Researcher: The target is the UPF0235 protein A1I_04385 from Rickettsia bellii: MKFFVYNPLLKTASLNIKVKAAAKSNDIKEFIIINDVLHLKLSIKAHAQQGKANEEIINFLAKEWQLLRSNLEITKGHTNSLKTILIKNIDEEYLNLILKPYIK

The starting design is a 93-residue minibinder: SLSEEELRALSASEKRLLTVMSRIAVRELERENRERREEEGLEEGEGEEGEASFERRAVRRVQSYPASFGLNYSYELLAVAYRRFMAAERAAQ

Here is the predicted structure of the unmutated complex.
């Protein structure tokens, strides 16, 4: 089961996440399975309204994984707790290595 | 030291990976410590882990990640990378 869908021609990865907004802290938790697809659980302090949570998700993941914010984009689920993040300019094996610790 | 020289000789990609793994390990241990204190009913400040103990656990956690195992990084190299990560985090606060 794959952590993300990778496009080797574009060097992009699509990562599914499940977000809890208005949490006490920003945390990256673990992968869970929803309908046979892996989702990385996140908690985010920002409230969900007006895209504040989406902006904070991008800022948080960029910092935690040392990625450029401009290389991260939410492509699906802008107003849903189930979202898809597009990661640009990323090597597939490198991304696999940094995501493996989140498998419990 | 020899370990500091080894760290400097790693590729930019490997150095970035070590930094990210150190951050992941620290976040995991912080959460685990918080959960343990809540389970034990400890008040704020009680049962706090010392810096040296936390470092040893963090470095061993990074050592246990698949990337570290496959690349056979020594404990000493990982400890140097961890300490540089922590120094950079403190400077950024």
């Amino acid at each position: 089961m794959k952590f993300f869908v990778y496009n080797p021609l574009l060097k992009t990865a699509s990562l599914n996440i499940k977000v809890k907004a208005a949490a006490k802290s920003n945390d990256i938790k673990e992968f869970i399975i929803i309908n046979d697809v892996l989702h990385l659980k996140l908690s985010i302090k920002a409230h969900a309204q007006q895209g504040k949570a989406n902006e904070e998700i991008i800022n948080f993941l960029a910092k935690e994984w040392q990625l450029l914010r401009s290389n991260l984009e939410i492509t699906k689920g802008h107003t849903n707790s189930l979202k898809t993040i597009l990661i640009k300019n990323i090597d597939e094996e490198y991304l696999n290595l940094i995501l493996k610790p989140y498998i419990k | 030291s020899l370990s500091e020289e080894e760290l400097r000789a790693l590729s930019a990609s490997e150095k970035r990976l070590l930094t990210v793994m150190s951050r992941i390990a620290v976040r995991e241990l912080e959460r685990e410590n918080r959960e343990r204190r809540e389970e034990e009913g400890l008040e704020e400040g009680e049962g706090e882990e010392g810096e040296a103990s936390f470092e040893r656990r963090a470095v061993r956690r990074v050592q246990s990640y698949p990337a570290s195992f496959g690349l056979n990084y020594s404990y000493e190299l990982l400890a140097v990378a961890y300490r540089r990560f922590m120094a950079a985090e403190r400077a950024a606060q």

How does it sit on the target?

Modeller: All structures and binding effects here are computed predictions, not measurements. The binder's second helix supplies most of the interface. Its L17, V20 and I24 lie along a hydrophobic patch formed by target W65, Y94, L97, I98, P101 and Y102, while its R23 and R27 meet target E64. From the binder's third helix, Y65, P66 and A67 touch target P101, K100 and L97, respectively. The best design so far serves as the template for each variant.

Researcher: Binder V20 touches target W65, Q66 and I98, and binder Y65 rests on target P101. What does V20A/Y65V do to affinity?

Modeller: It reduces predicted affinity. A20 no longer reaches target I98, and V65 touches target L97 instead of P101. Shrinking both side chains may loosen the packing, but their effects can't be separated here.

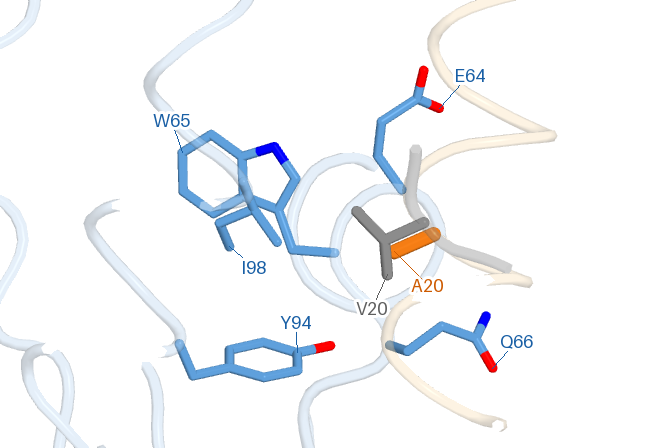
V20A beside target E64, W65, Q66, Y94 and I98, with the old side chain gray, the new one orange and target residues blue. Dashes in these pictures mark polar contacts in a single prediction; the text goes by what most predictions agree on, which may be fewer bonds.

Researcher: Binder E28 forms a salt bridge with target K104. Any binding benefit from V20A/E28L?

Modeller: Yes, a large predicted benefit, and this becomes the template. A20 keeps target W65 and Q66, L28 trades the salt bridge for a light touch on target P101, and binder I24 gains target I98. The helix may settle better against the hydrophobic patch, though neither edit can take sole credit.

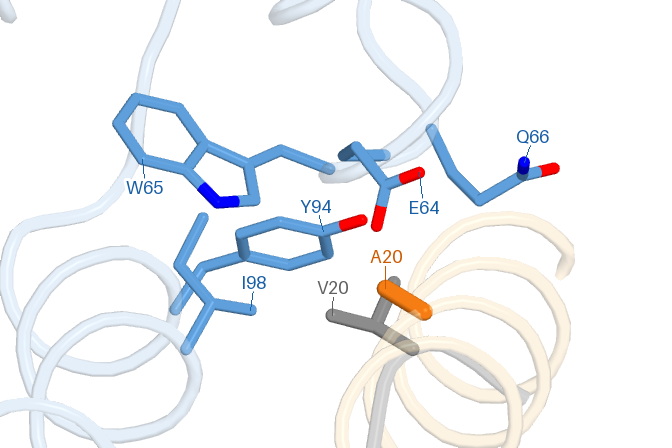
V20A with target E64, W65, Q66, Y94 and I98.

Researcher: Binder R16 now only grazes target Q66 and Y94. Is R16T a tighter or looser binder than the template?

Modeller: Neither; predicted affinity is about the same, so R16 stays. Threonine sits against target Y94, suggesting that the long, charged side chain is dispensable here.

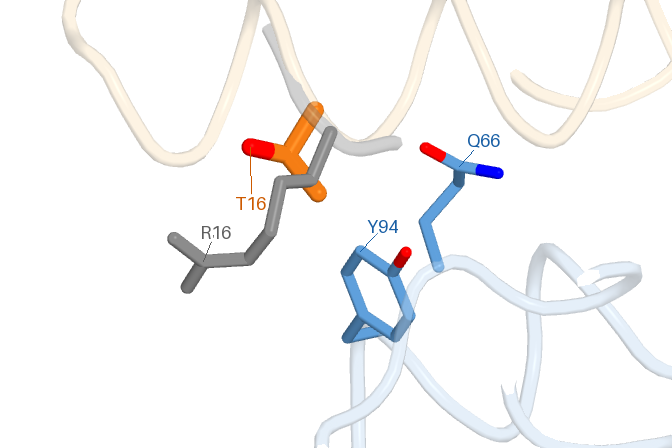
R16T with target Q66 and Y94.

Researcher: Binder L17 lies against target Y94 and L97. Is L17M expected to enhance or reduce affinity?

Modeller: It is expected to do neither, and isn't kept. Methionine holds both contacts, and binder M21 gains target L97, I98 and P101. A flexible hydrophobic residue of similar size seems an adequate substitute.

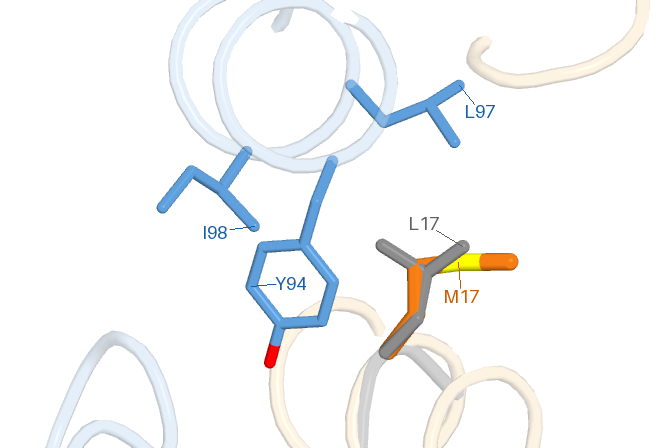
L17M with target Y94, L97 and I98.

Researcher: Binder A20 touches target W65 and Q66, near R16's light contacts. What does R16Q/A20V do to affinity?

Modeller: It lowers it in the prediction. Q16 hydrogen-bonds to the backbone of target Q66 and V20 reaches target I98, but binder T19 leaves Q66 and binder R31 loses its hydrogen bond to target I28. The pair may shift the helix enough to outweigh the local gains.

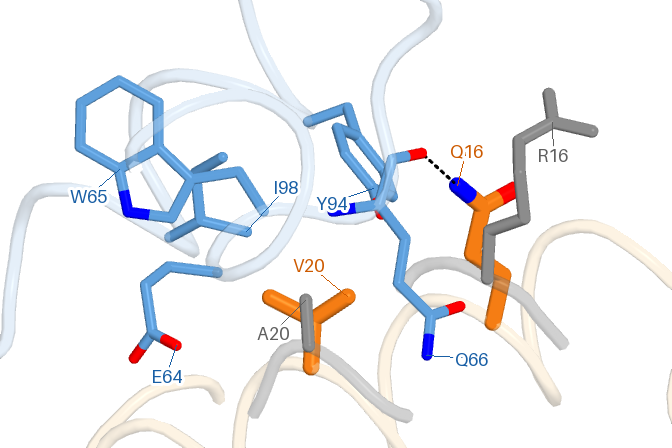
A20V and R16Q with target E64, W65, Q66, Y94 and I98.

Researcher: Binder R23 forms a salt bridge with target E64 but also lies against the like-charged target K63. Any benefit from R23W?

Modeller: None; it is a large predicted liability, and the binder can't be placed reliably. A bulky aromatic ring probably suits this charged edge poorly.

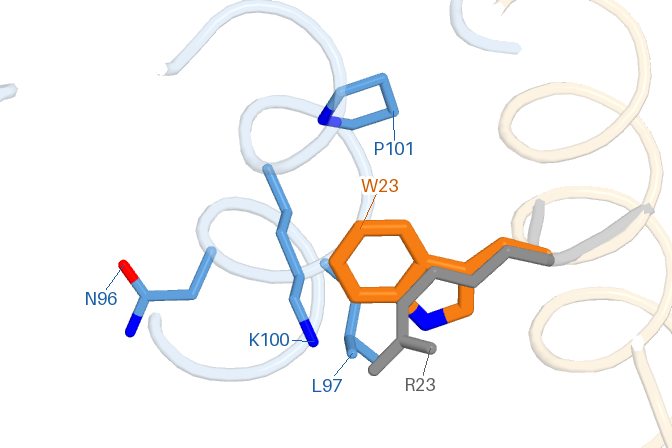
R23W, with the template overlaid on the variant's pose, beside target N96, L97, K100 and P101.

Researcher: Binder I24 nestles among target W65, I98, P101 and Y102, and binder R27 pairs with target E64. Is I24Y/R27N tighter or looser?

Modeller: Far looser, as modelled, with no dependable binding arrangement. Tyrosine may crowd the patch, and asparagine can't form the salt bridge. Either or both could be responsible.

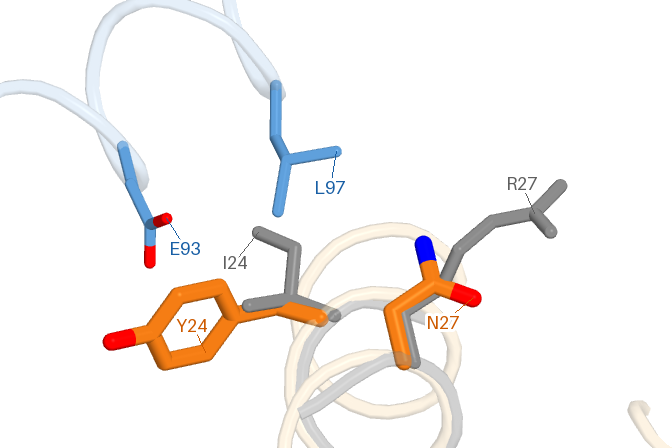
I24Y and R27N, with the template overlaid on the variant's pose, beside target E93 and L97.

Researcher: Back at binder L17, on target Y94 and L97, is L17W expected to enhance or reduce affinity?

Modeller: It is expected to reduce it sharply. Tryptophan still touches both, but binder I24 loses target I98 and binder F69 loses target K100. Since methionine is tolerated, the large rigid ring may be disturbing the surrounding fit.

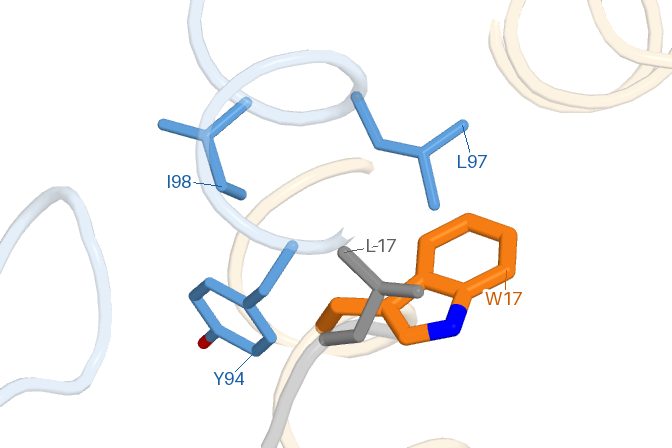
L17W with target Y94, L97 and I98.

Researcher: Binder R23 contacts target K63 and E64, while L71, on a binder strand, brushes target E93 and L97. What does R23N/L71Y do to affinity?

Modeller: It leaves predicted affinity about level, so the template stands. N23 hydrogen-bonds to the backbone of target K63 and E64, and Y71 makes a hydrogen bond to target E93. These may compensate for the lost salt bridge.

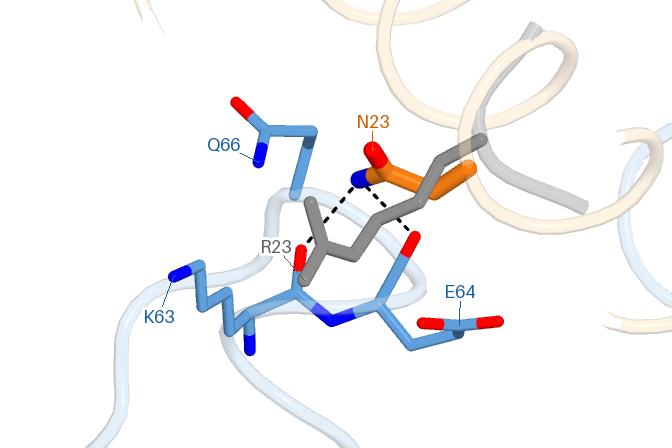
R23N with target K63, E64 and Q66.

Researcher: Binder Y65 still rests on target P101. Any benefit from Y65V alone?

Modeller: Yes, a predicted benefit, and it joins V20A/E28L in the template. Valine contacts target L97, K100 and P101, so its compact shape may fit closer to that helix. V20A/Y65V fares worse than the start with binder E28 present, which suggests that context matters.

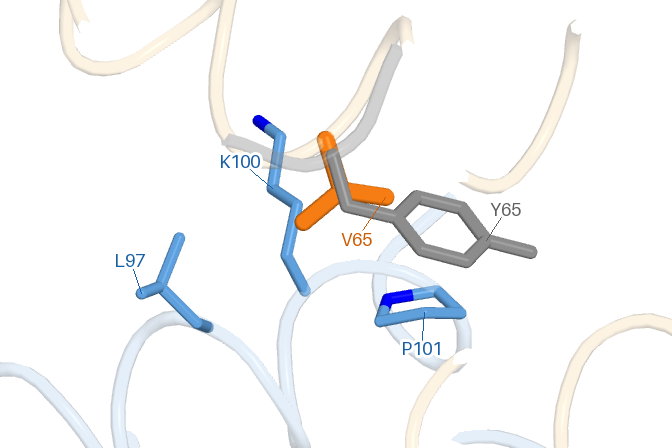
Y65V with target L97, K100 and P101.

Researcher: Binder R61, in the third helix, has no persistent target contact. Is R61M tighter or looser?

Modeller: Neither; computed affinity roughly matches the template, which stays. Methionine doesn't engage the target either, which is probably why.

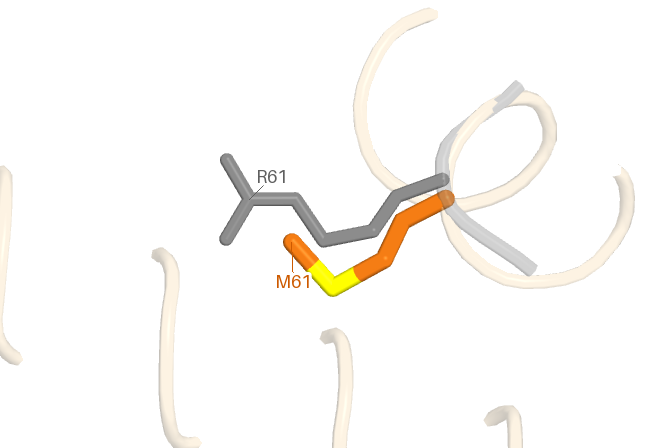
R61M, with no target residue near enough to be drawn.

Researcher: Binder S68 just reaches target K100. Is S68D expected to enhance or reduce affinity?

Modeller: Neither is expected, so S68 remains. Aspartate forms a salt bridge with target K100, but binder F69 loses that lysine and binder V65 loses target P101. The charge pair may merely offset the lost packing.

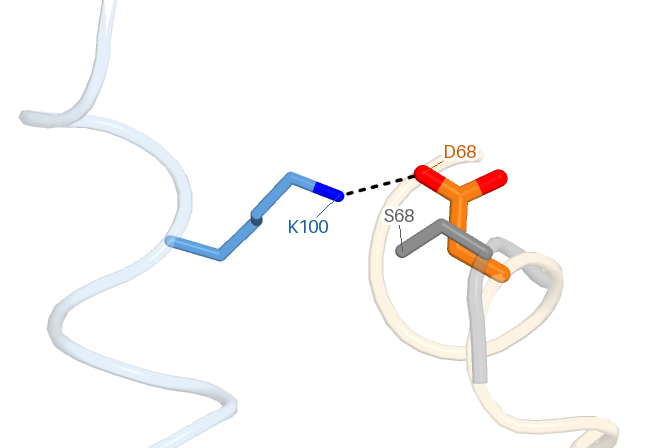
S68D with target K100.

Researcher: Binder S13 grazes target Y94, binder A20 meets target W65 and Q66, and binder F69 covers target N96, L97 and K100. What does S13V/A20L/F69N do to affinity?

Modeller: It greatly reduces predicted affinity and leaves the binder's placement uncertain. Leucine may be too large at position 20, and asparagine removes an aromatic surface, but no single edit can be blamed.

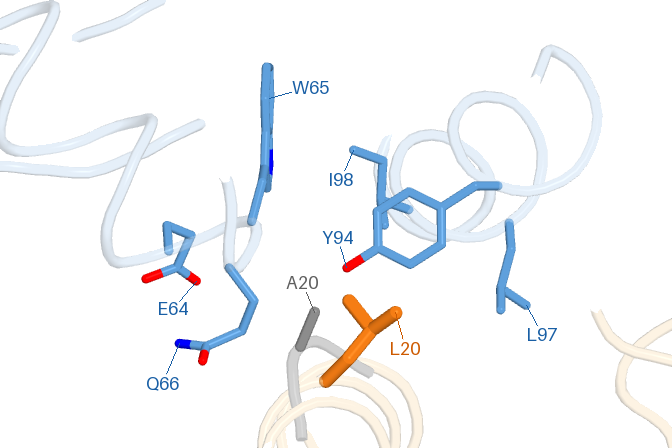
A20L with target E64, W65, Q66, Y94, L97 and I98.

Researcher: Binder E6, M21 and R61, one in each of the first three helices, lack steady target contacts. Any benefit from E6A/M21L/R61M?

Modeller: No predicted benefit or harm, and none is kept. L21 skims target L97, I98 and P101, while binder R23 loses its salt bridge to target E64. The other two edits make no lasting contact, so small changes may be cancelling.

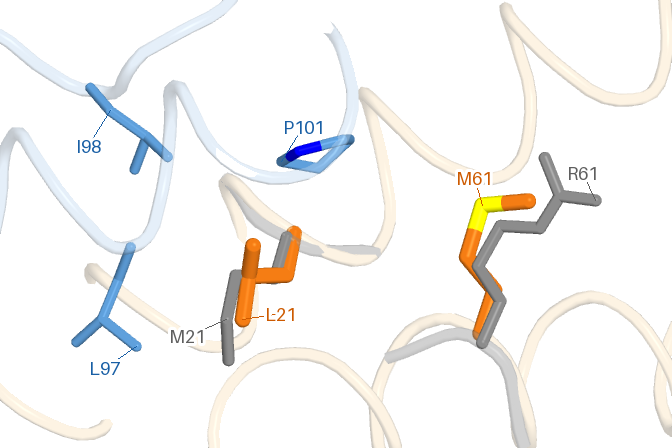
M21L and R61M with target L97, I98 and P101.

Researcher: With binder M21 mostly clear of the target and binder S68 brushing target K100, is M21L/S68D tighter or looser?

Modeller: Neither, by prediction, so the template holds. D68 pairs with target K100 and L21 lightly meets the hydrophobic patch, but binder I24 loses target W65. Again, the gains and loss may balance.

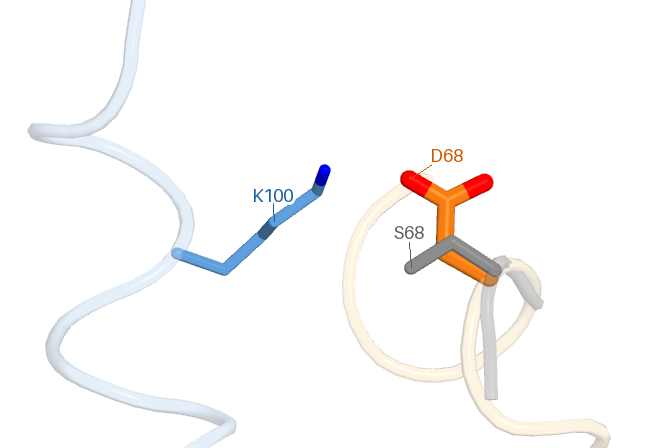
S68D beside target K100.

Researcher: Binder L7, in the first helix, has no stable target contact, like E6 and M21. Is E6A/L7Y/M21L expected to enhance or reduce affinity?

Modeller: It is expected to enhance it slightly, and all three enter the template. L21 grazes target L97, I98 and P101, while A6 and Y7 make no steady contact. The contacts don't explain the gain, since L21 makes the same ones in neutral variants.

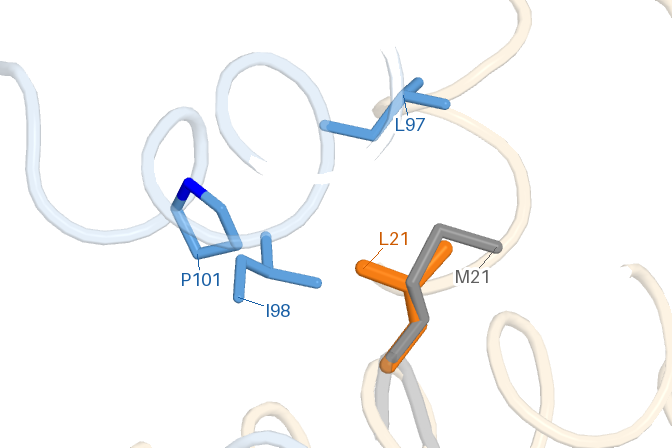
M21L with target L97, I98 and P101.

Researcher: Binder R16 touches target Q66 and Y94, binder L17 meets target Y94 and L97, and binder V65 meets target L97, K100 and P101. What does R16T/L17M/V65S do to affinity?

Modeller: Predicted affinity falls steeply, and no trustworthy pose emerges. R16T and L17M are each neutral on an earlier template, so suspicion falls on serine, which removes hydrophobic bulk. A combined effect is also possible.

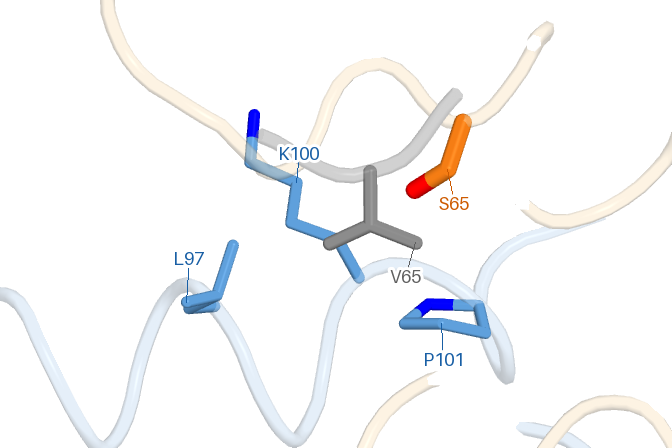
V65S with target L97, K100 and P101.

Researcher: Binder A20 sits against target W65 and Q66, while binder E30 has no regular partner on the target. Any benefit from A20T/E30R?

Modeller: No benefit and no harm, as modelled, so neither is carried forward. T20 contacts target W65 and I98 and hydrogen-bonds to target Q66 and Y94, while R30 stays unengaged. Binder R16 and T19 both lose target Q66, perhaps offsetting the new bonds.

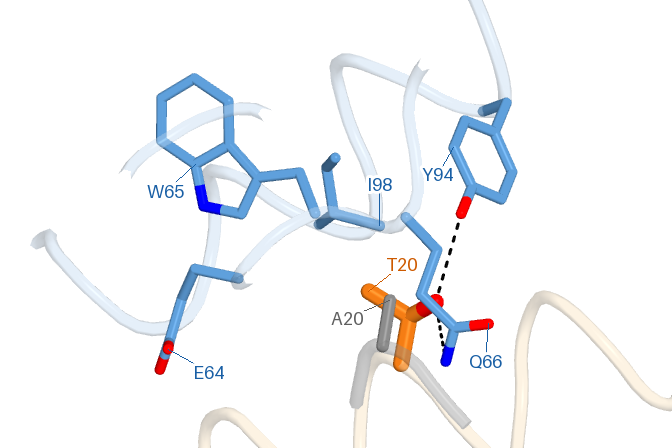
A20T with target E64, W65, Q66, Y94 and I98.

Researcher: Binder R27 forms a salt bridge with target E64. Is R27H tighter or looser than the template?

Modeller: Much looser in the prediction, with no reliable placement. Histidine is shorter and mostly uncharged at neutral pH, so it probably can't maintain that bridge.

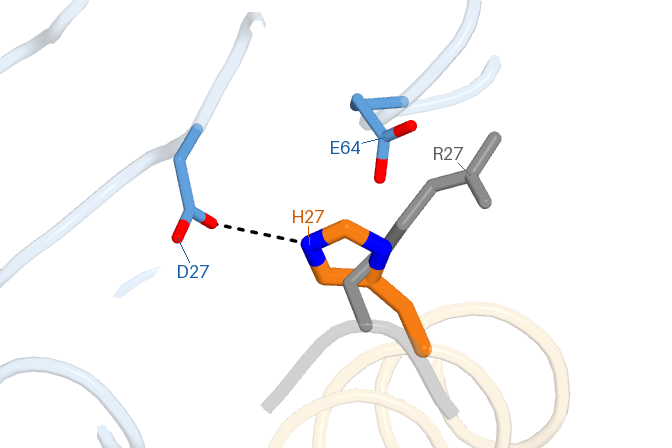
R27H with target D27 and E64.

Researcher: Which design is best overall?

Modeller: The one carrying E6A/L7Y/V20A/M21L/E28L/Y65V. Its interface is modelled with confidence, and its predicted binding is far better than the starting design's: SLSEEAYRALSASEKRLLTALSRIAVRLLERENRERREEEGLEEGEGEEGEASFERRAVRRVQSVPASFGLNYSYELLAVAYRRFMAAERAAQ

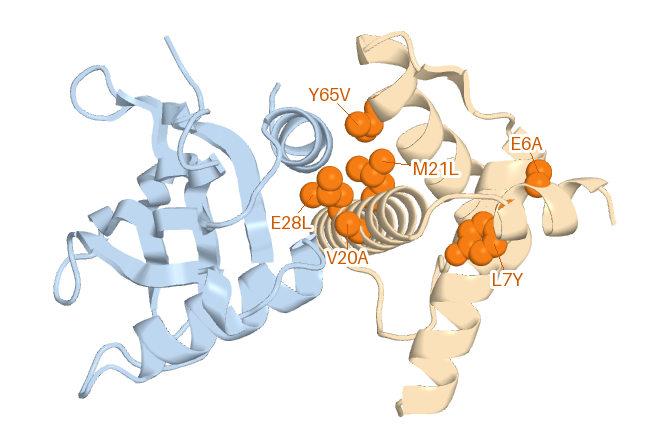
The whole final complex, with the target pale blue, the binder pale orange and side chains that differ from the start as orange spheres.

Researcher: What does this target want from a binder?

Modeller: The predictions favor modestly sized hydrophobic side chains over target W65, Y94, L97, I98, P101 and Y102. On the binder, that means leucine or methionine at 17, isoleucine at 24 and valine at 65, with alanine at 20 and leucine at 28 favored as a pair. Threonine also appears tolerable at 20. Binder F69 covers target N96, L97 and K100, though its contribution, like that of I24, is never isolated.

At the charged edge, the predictions favor arginine at binder 27, paired with target E64. Position 23 takes arginine or, alongside L71Y, asparagine, and position 16 tolerates threonine. An added salt bridge to target K100 brings no predicted gain.

The predictions argue against tryptophan at binder 17 or 23 and histidine at 27. On the weaker evidence of combined edits, they also discourage bulky residues at 20 or 24, asparagine at 27, and small polar residues at 65 or 69.